Engineer: The target is a subunit of the mitochondrial import inner membrane translocase from Trichoderma. Its sequence is: MDMLTSAEQRTLEQRMQKRQVKEFVGAFGGLTEHCFVSCVDDFTSKSLSSKETGCLNRCVLKWMATQRRVSERFQEHNAQITQQMQK

The starting design is a 63-residue minibinder: MSKKEKKLLRIIQRISEYGKQFLIAKRKGDKEEMEKALKALAKNSLKGFLAYRDLMLSEEENN

A model of the two together, with the target as the first chain:
Amino acid sequence: MDMLTSAEQRTLEQRMQKRQVKEFVGAFGGLTEHCFVSCVDDFTSKSLSSKETGCLNRCVLKWMATQRRVSERFQEHNAQITQQMQK
Amino acid sequence: MSKKEKKLLRIIQRISEYGKQFLIAKRKGDKEEMEKALKALAKNSLKGFLAYRDLMLSEEENN
């Protein structure tokens, strides 16, 4: 019996989904914490100042640009591998 | 900037504002304001996570 049962397959899928959720939650939390610590420094006002807002915008955009560069390099690498595999 | 990226940015700005309000209330010992800010943080953190997940999944799948 080398094949998984339906119950075993469902259990494995749930574990993978749980890990993916944990990864997204962790990544979102890290981004939010980093930008908050870096940008928010005026605790005399309940609102974000123009300086704080600009810093947050730059911080989040820099993170998104970094994720875009990583994704582009990964896709370029996968395209090379796929081309070598397709004969 | 995509619509999903703009949505995520706005939510992170709101989370940062409520985080600021929580810390201000904590320094004052204002437990009522701390609880209000914490509830707003929880609500917007959930929205932010969902917006982040949707952004990351949509970049792999063309919807």

Where does it sit?

Analyst: Its two helices lie against a hydrophobic helical surface that includes target Phe24, Phe28, Phe36, Leu56 and Val60. Helix 1 also meets the target loop from Val40 to Leu48. All structures and mutation effects here are computed, not measured. Each variant is compared with the parent sequence, the best design up to that point.

Engineer: Binder Gln13 hydrogen-bonds to target Asn57, while binder Ile15 rests on target Phe28 and binder Gly48 grazes it. Would dropping Q13L+I15P+G48H mean missing a better binder?

Analyst: No, predicted binding falls sharply, with no reliable pose. Proline probably disrupts helix 1, though the other mutations may contribute.

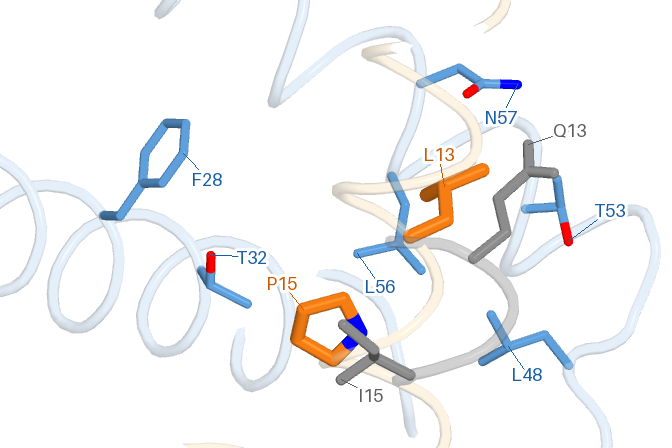
Q13L+I15P near target Phe28 and Asn57, with old side chains gray, new ones orange and target residues blue. Dashes in these pictures mark polar contacts in a single prediction; a bond that most other predictions lack is treated as absent in the text.

Engineer: Binder Leu9 touches target Asn57 and Val60, and binder Leu23 touches target Phe36 and Phe43. Binder Lys20 hydrogen-bonds to the target loop's backbone and pairs with target Glu52. Tell me whether L9A+K20R+L23F affects binding.

Analyst: It seems to: modelled binding weakens greatly, and the placement becomes uncertain. Arginine keeps the charge, but its broad tip may not fit where lysine's does.

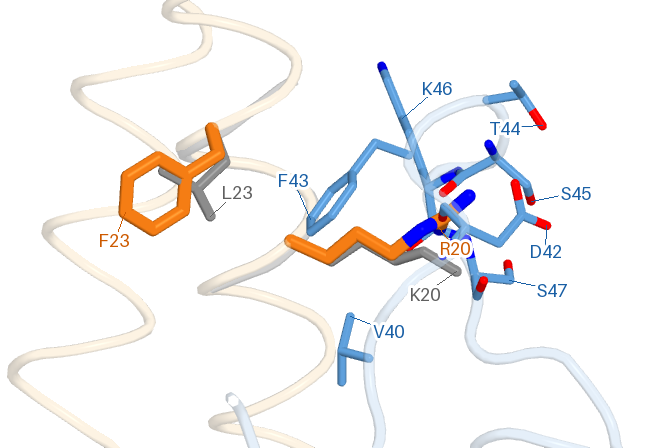
K20R+L23F, overlaid on the parent's pose, near target Asp42 and Phe43.

Engineer: Binder Glu33 brushes target Lys46, and binder Phe49 lies on target Phe24 and Val25. Does L9H+E33K+F49Y, again replacing Leu9, represent an improvement?

Analyst: No, a large predicted regression, without a dependable pose. Adding polarity at two hydrophobic contacts may be the cost.

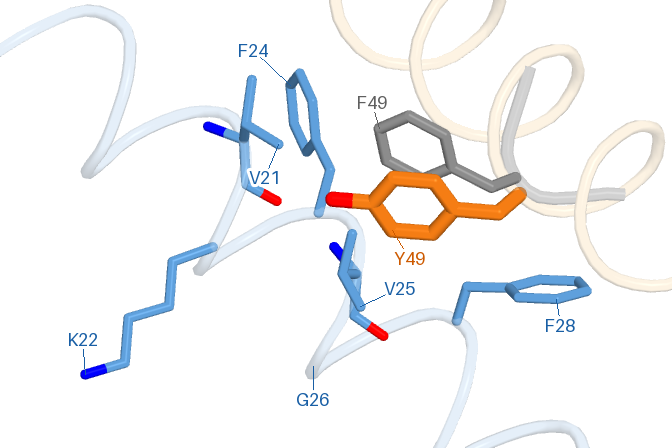
F49Y, overlaid on the parent's pose, near target Phe24 and Val25.

Engineer: Binder Arg27 just reaches target Phe43. Does L9N+K20R+R27L, which also revisits Leu9 and Lys20, leave binding intact?

Analyst: No, predicted binding is badly impaired, and no clear pose emerges. Both variants changing Leu9 and Lys20 together fare poorly, but neither separates their effects.

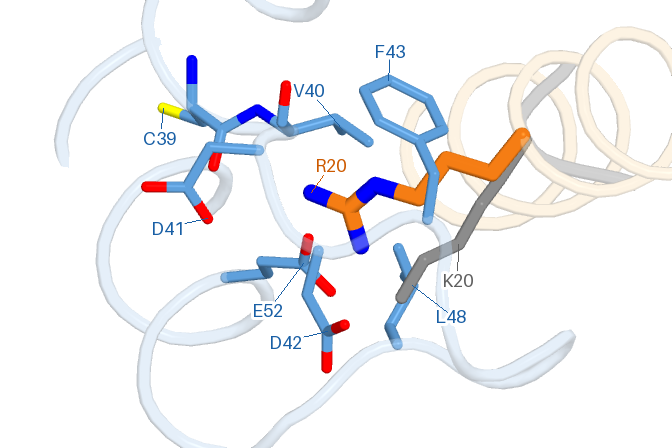
K20R, overlaid on the parent's pose, near target Asp42 and Glu52.

Engineer: Binder Ser16 sits against target Leu56, one turn from binder Gln13. What does Q13V+S16W+R27Y do to affinity?

Analyst: It greatly reduces predicted affinity. There is no trustworthy pose, but tryptophan may be too large for serine's space.

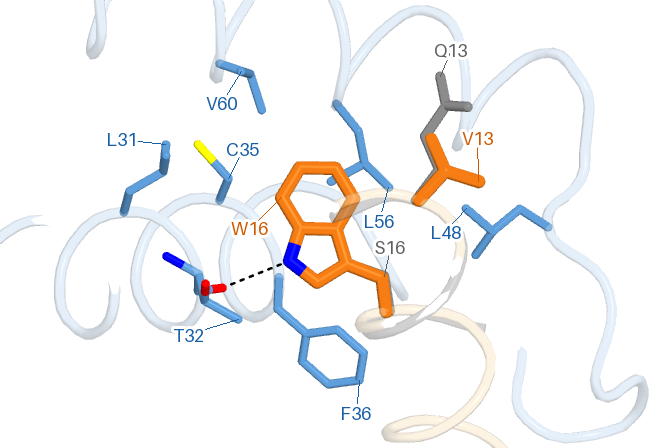
Q13V+S16W near target Phe36, Leu48 and Leu56.

Engineer: Binder Glu17 touches target Ser47 and Leu48, while binder Arg53 and Leu57 touch target Phe24. Is E17M+R53L+L57I likely to reinforce the interaction?

Analyst: Yes, it is predicted to, and this becomes the parent sequence. Met17 lies on target Leu48 and Leu53 on target Phe24, while Ile57 has no steady contact. Replacing charges beside hydrophobic residues plausibly helps.

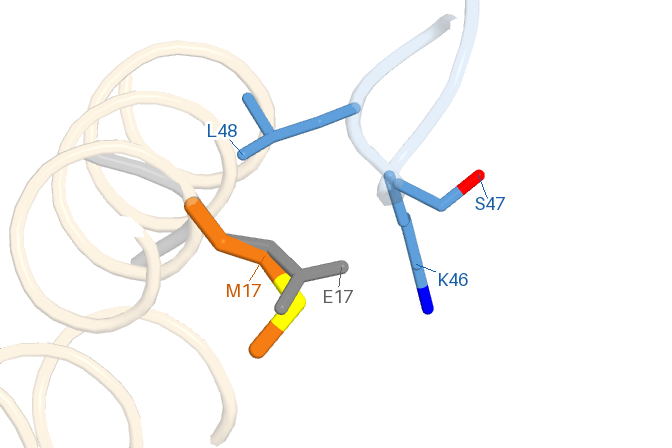
E17M near target Ser47 and Leu48.

Engineer: Binder Leu9, Leu23 and Leu53 rest on target Val60, Phe36 and Phe24, respectively. Would skipping L9K+L23M+L53V mean missing a better binder?

Analyst: No, computed binding declines. Val53 keeps its contact, but Lys9 loses target Val60 and Met23 loses target Phe36, suggesting poorer hydrophobic packing.

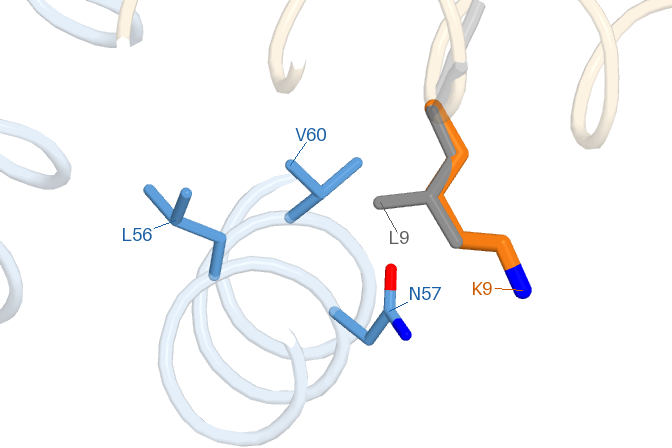
L9K near target Asn57 and Val60.

Engineer: Binder Gln13 bonds to target Asn57, while binder Gly48 and Glu59 skim target Phe28 and Arg68. Tell me whether Q13N+G48H+E59L affects binding.

Analyst: Predicted binding weakens sharply, leaving no reliable pose. G48H recurs from an earlier poor variant, so crowding near target Phe28 is a possibility.

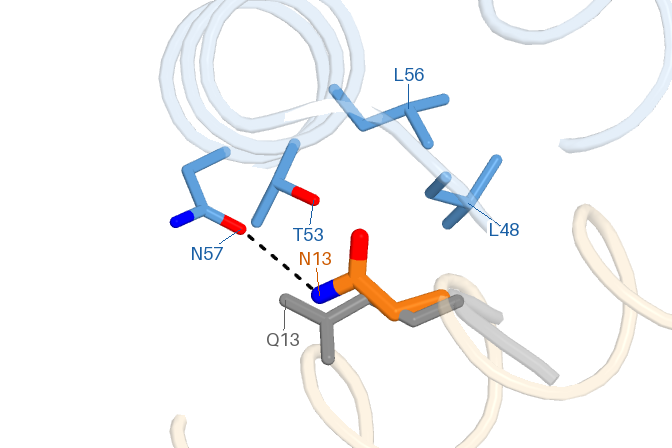
Q13N near target Leu56 and Asn57.

Engineer: Binder Lys20 engages the target loop and Glu52, and binder Glu60 touches target Gln75. Is K20I+E60V an improvement?

Analyst: No, a large predicted regression. Ile20 packs against target Phe36, Val40 and Phe43, and Val60 has no steady partner. Isoleucine cannot supply lysine's hydrogen bonds or salt bridge, which is probably the main loss.

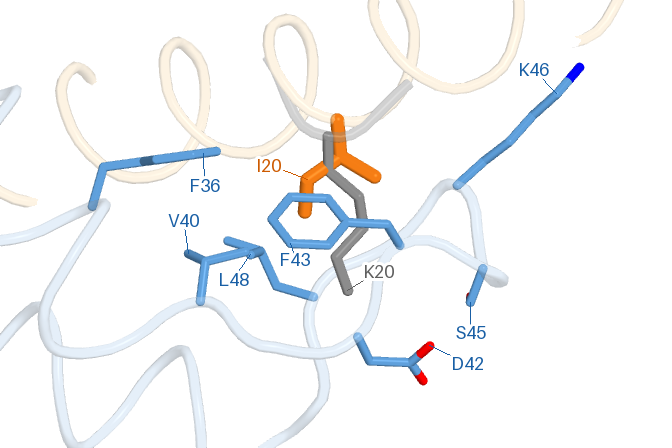
K20I near target Phe36, Val40 and Phe43.

Engineer: Binder Gln21 bonds to target Lys46's backbone. Binder Gly48 skirts target Phe28, and binder Phe49 covers target Phe24, Val25 and Phe28. Does Q21E+G48F+F49W leave binding intact?

Analyst: No, modelled binding suffers severely, with no settled pose. Two enlarged neighbors may overfill the space at target Phe28.

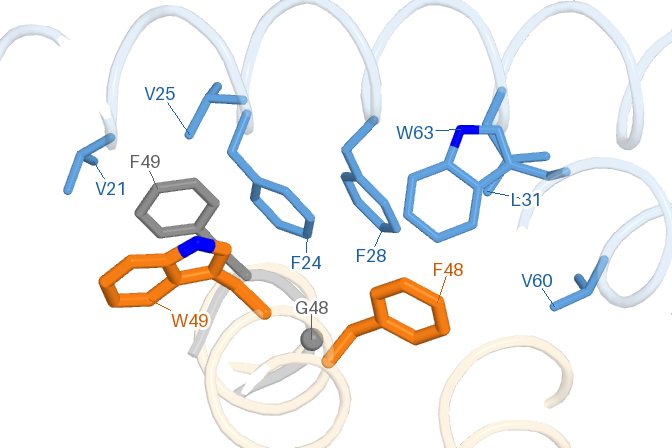
G48F+F49W near target Phe24 and Phe28.

Engineer: Binder Ser16 touches target Leu56, binder Gly19 hardly reaches target Phe36, and binder Lys36 has no steady contact. What does S16N+G19K+K36E do to affinity?

Analyst: Predicted affinity drops steeply. Without a credible pose the cause is unclear, though a larger polar residue at 16 may suit target Leu56 poorly.

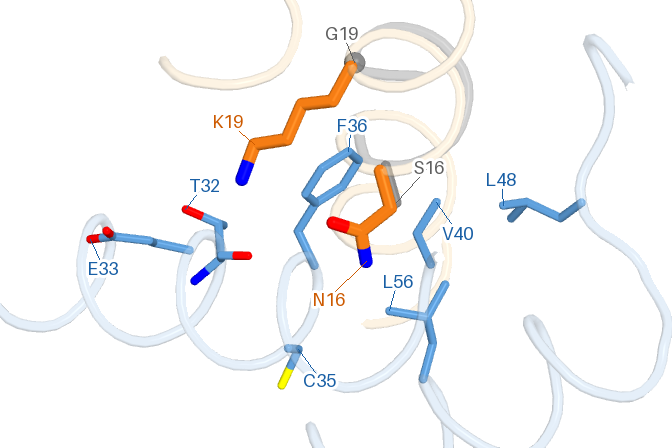
S16N+G19K, overlaid on the parent's pose, near target Glu33, Phe36 and Leu56.

Engineer: Is Q13N+G19K, at those sites facing target Asn57 and Phe36, likely to reinforce the interaction?

Analyst: Yes, predicted binding improves, making this the parent sequence. Asn13 keeps the hydrogen bond and adds packing on target Leu48 and Leu56. Lys19 lies on target Phe36 and forms a salt bridge with target Glu33. Either could explain the gain, and their earlier setbacks probably came from accompanying mutations.

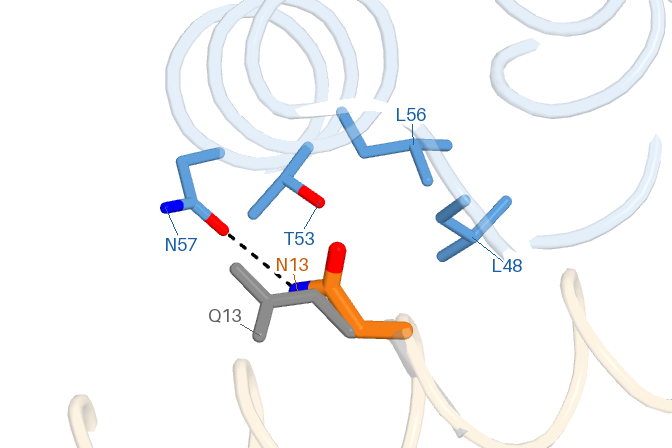
Q13N near target Leu48, Leu56 and Asn57.

Engineer: Alongside those Asn13 contacts, binder Ile24 touches target Phe43 and Lys46, and binder Leu53 touches target Phe24. Would omitting N13L+I24L+L53G cost me a better binder?

Analyst: No, expected binding declines. Leu24 keeps its partners, but Leu13 loses the bond to target Asn57 and Gly53 scarcely reaches target Phe24. Both losses could matter, and glycine may also loosen helix 2.

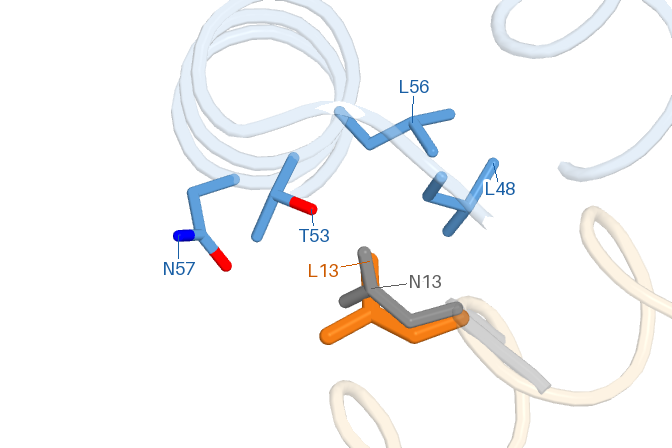
N13L near target Thr53, Leu56 and Asn57.

Engineer: Binder Gln21 bonds to target Lys46, binder Leu55 touches target Met64, and binder Glu59 now pairs with target Arg68. Tell me whether Q21N+L55E+E59K affects binding.

Analyst: It doesn't appear to in the predictions, so the parent sequence stays. Glu55 keeps its contact, but Asn21 loses the hydrogen bond, Lys59 faces a like charge, and binder Lys19 loses its salt bridge. The contacts don't explain this tolerance.

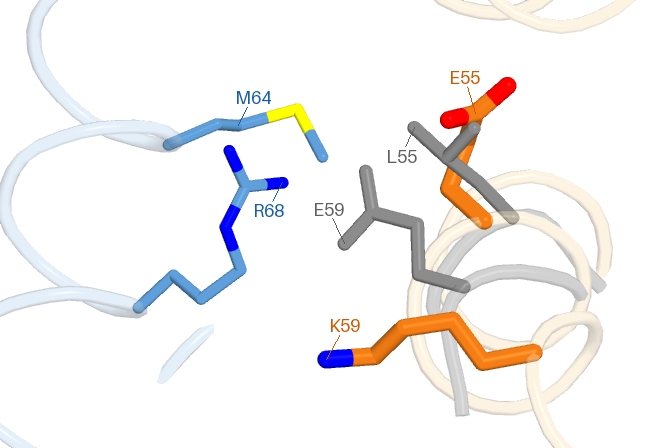
L55E+E59K near target Met64 and Arg68.

Engineer: Binder Ser16 meets target Leu56, binder Phe49 covers target Phe24, Val25 and Phe28, and binder Met56 touches target Phe24 and Met64. Does S16A+F49L+M56R represent an improvement?

Analyst: Yes, a predicted improvement, and the new parent sequence. Ala16 touches target Leu48 and Leu56, Leu49 keeps phenylalanine's partners, and Arg56 only grazes target Phe24. Small, helix-favoring alanine plausibly suits those target leucines, though its effect isn't isolated.

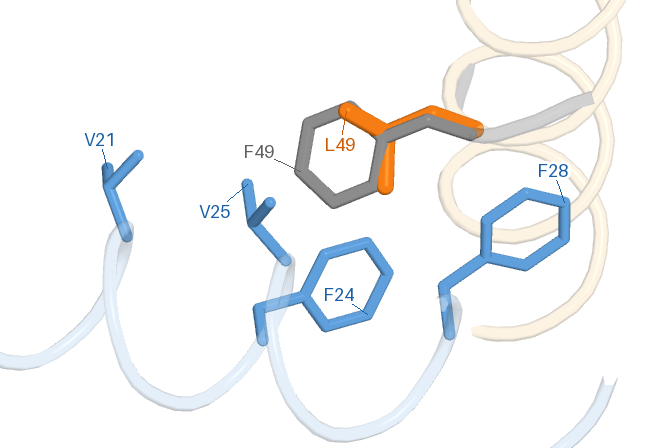
F49L near target Phe24, Val25 and Phe28.

Engineer: Binder Glu5 brushes target Arg68. Binder Asn13 bonds to target Asn57 and shares the two target leucines with binder Ala16. Does E5D+N13Y+A16L leave binding intact?

Analyst: No, it impairs predicted binding. Asp5 gains a salt bridge to target Arg68 and Leu16 reaches target Thr32 and Phe36, but Tyr13 loses the hydrogen bond. Both enlarged residues also lose target Leu48, suggesting a poorer fit.

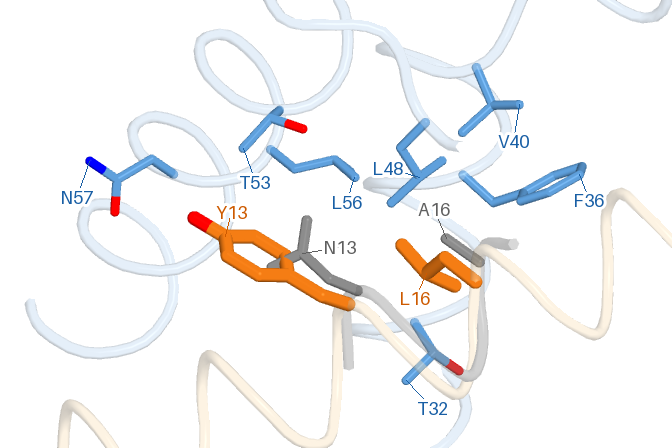
N13Y+A16L near target Phe36, Leu56 and Asn57.

Engineer: Binder Leu9 touches target Asn57, Val60 and Leu61; binder Ile24, target Phe43 and Lys46; and binder Tyr52, target Phe24 and Phe28. What does L9Q+I24T+Y52F do to affinity?

Analyst: Computed affinity falls greatly, with no dependable pose. Making positions 9 and 24 polar may undermine their packing, though losing tyrosine's hydroxyl could also count.

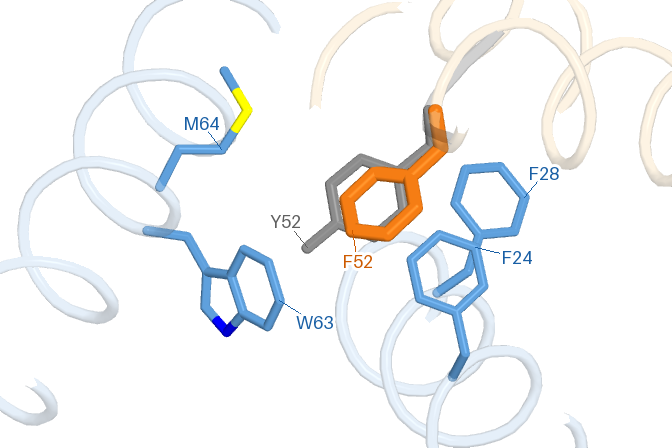
Y52F, overlaid on the parent's pose, near target Phe24 and Phe28.

Engineer: Binder Leu50 and Glu60 currently have no steady target contacts. Is L50Y+E60A likely to reinforce the interaction?

Analyst: No, predicted binding is about the same, and the parent sequence stays. Tyr50 finds no partner and Ala60 merely brushes target Gln75, consistent with peripheral positions.

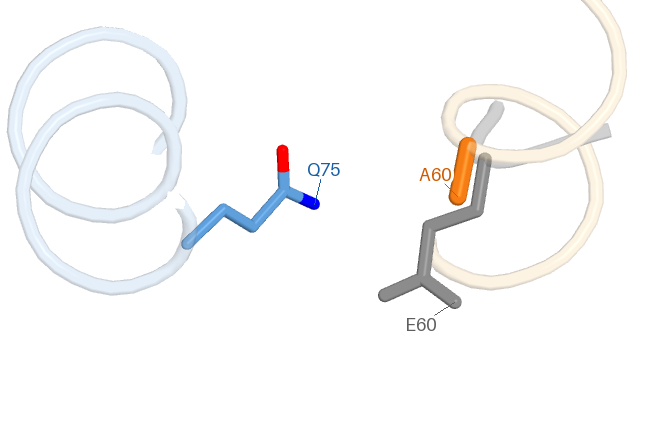
E60A near target Gln75.

Engineer: Binder Glu5, Gly48 and Arg56 lightly touch target Arg68, Phe28 and Phe24, respectively. Would dropping E5Q+G48F+R56N mean missing a better binder?

Analyst: No, predicted binding declines sharply, and the pose shifts. Gln5 meets target Met64 and Asn56 has no steady contact. Phe48 now rests on target Phe28 while binder Tyr52 loses it, suggesting that the added ring displaces helix 2.

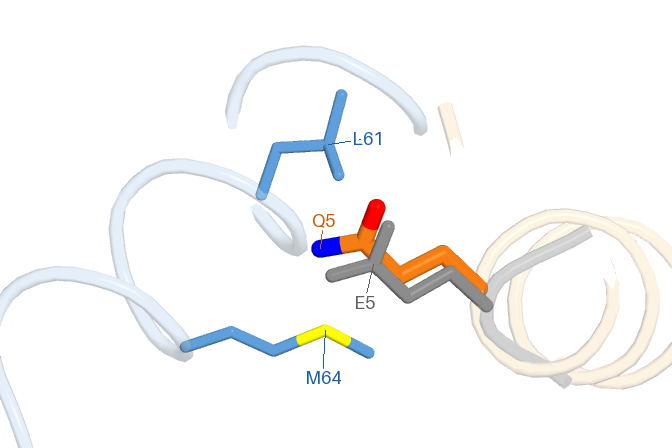
E5Q near target Leu61 and Met64, with the old binder overlaid on the new pose.

Engineer: Which design comes out best overall?

Analyst: The one carrying Q13N+S16A+E17M+G19K+F49L+R53L+M56R+L57I. It has a confidently modelled interface and is predicted to bind far better than the start: MSKKEKKLLRIINRIAMYKKQFLIAKRKGDKEEMEKALKALAKNSLKGLLAYLDLRISEEENN

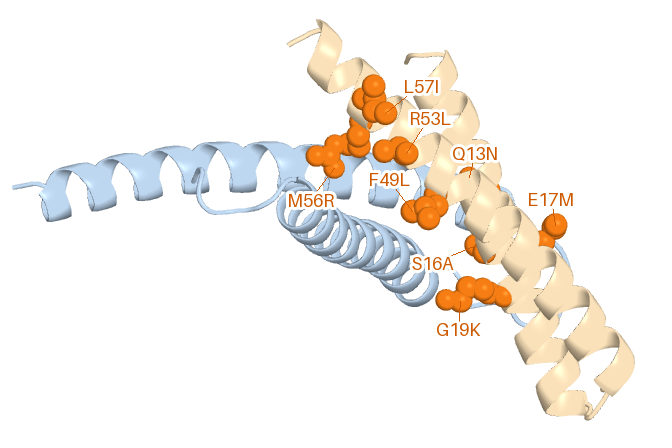
The final complex, with the target pale blue, the binder pale orange and side chains that differ from the start as orange spheres.

Engineer: What does this target want from a binder?

Analyst: On helix 1, the predictions favor hydrophobic residues at 9, 12, 15, 17, 23 and 24, covering the target from Val60 and Phe28 to Leu48 and Phe43. Among them belong specific polar groups: binder Lys20 for the target loop's backbone and Glu52, binder Asn13 for target Asn57, and binder Lys19 beside target Glu33 and Phe36. On helix 2, they favor Leu49, Tyr52 and Leu53 over the patch around target Phe24 and Phe28. Small residues seem best at binder 16 and 48, here alanine and glycine.

Because the mutations come in groups, each preference is an inference. With that limit, the predictions argue against bulk at binder 16 or 48, small or polar replacements for Leu9, replacing Lys20, losing the hydrogen bond at 13, and putting proline or glycine in place of a helical packing residue.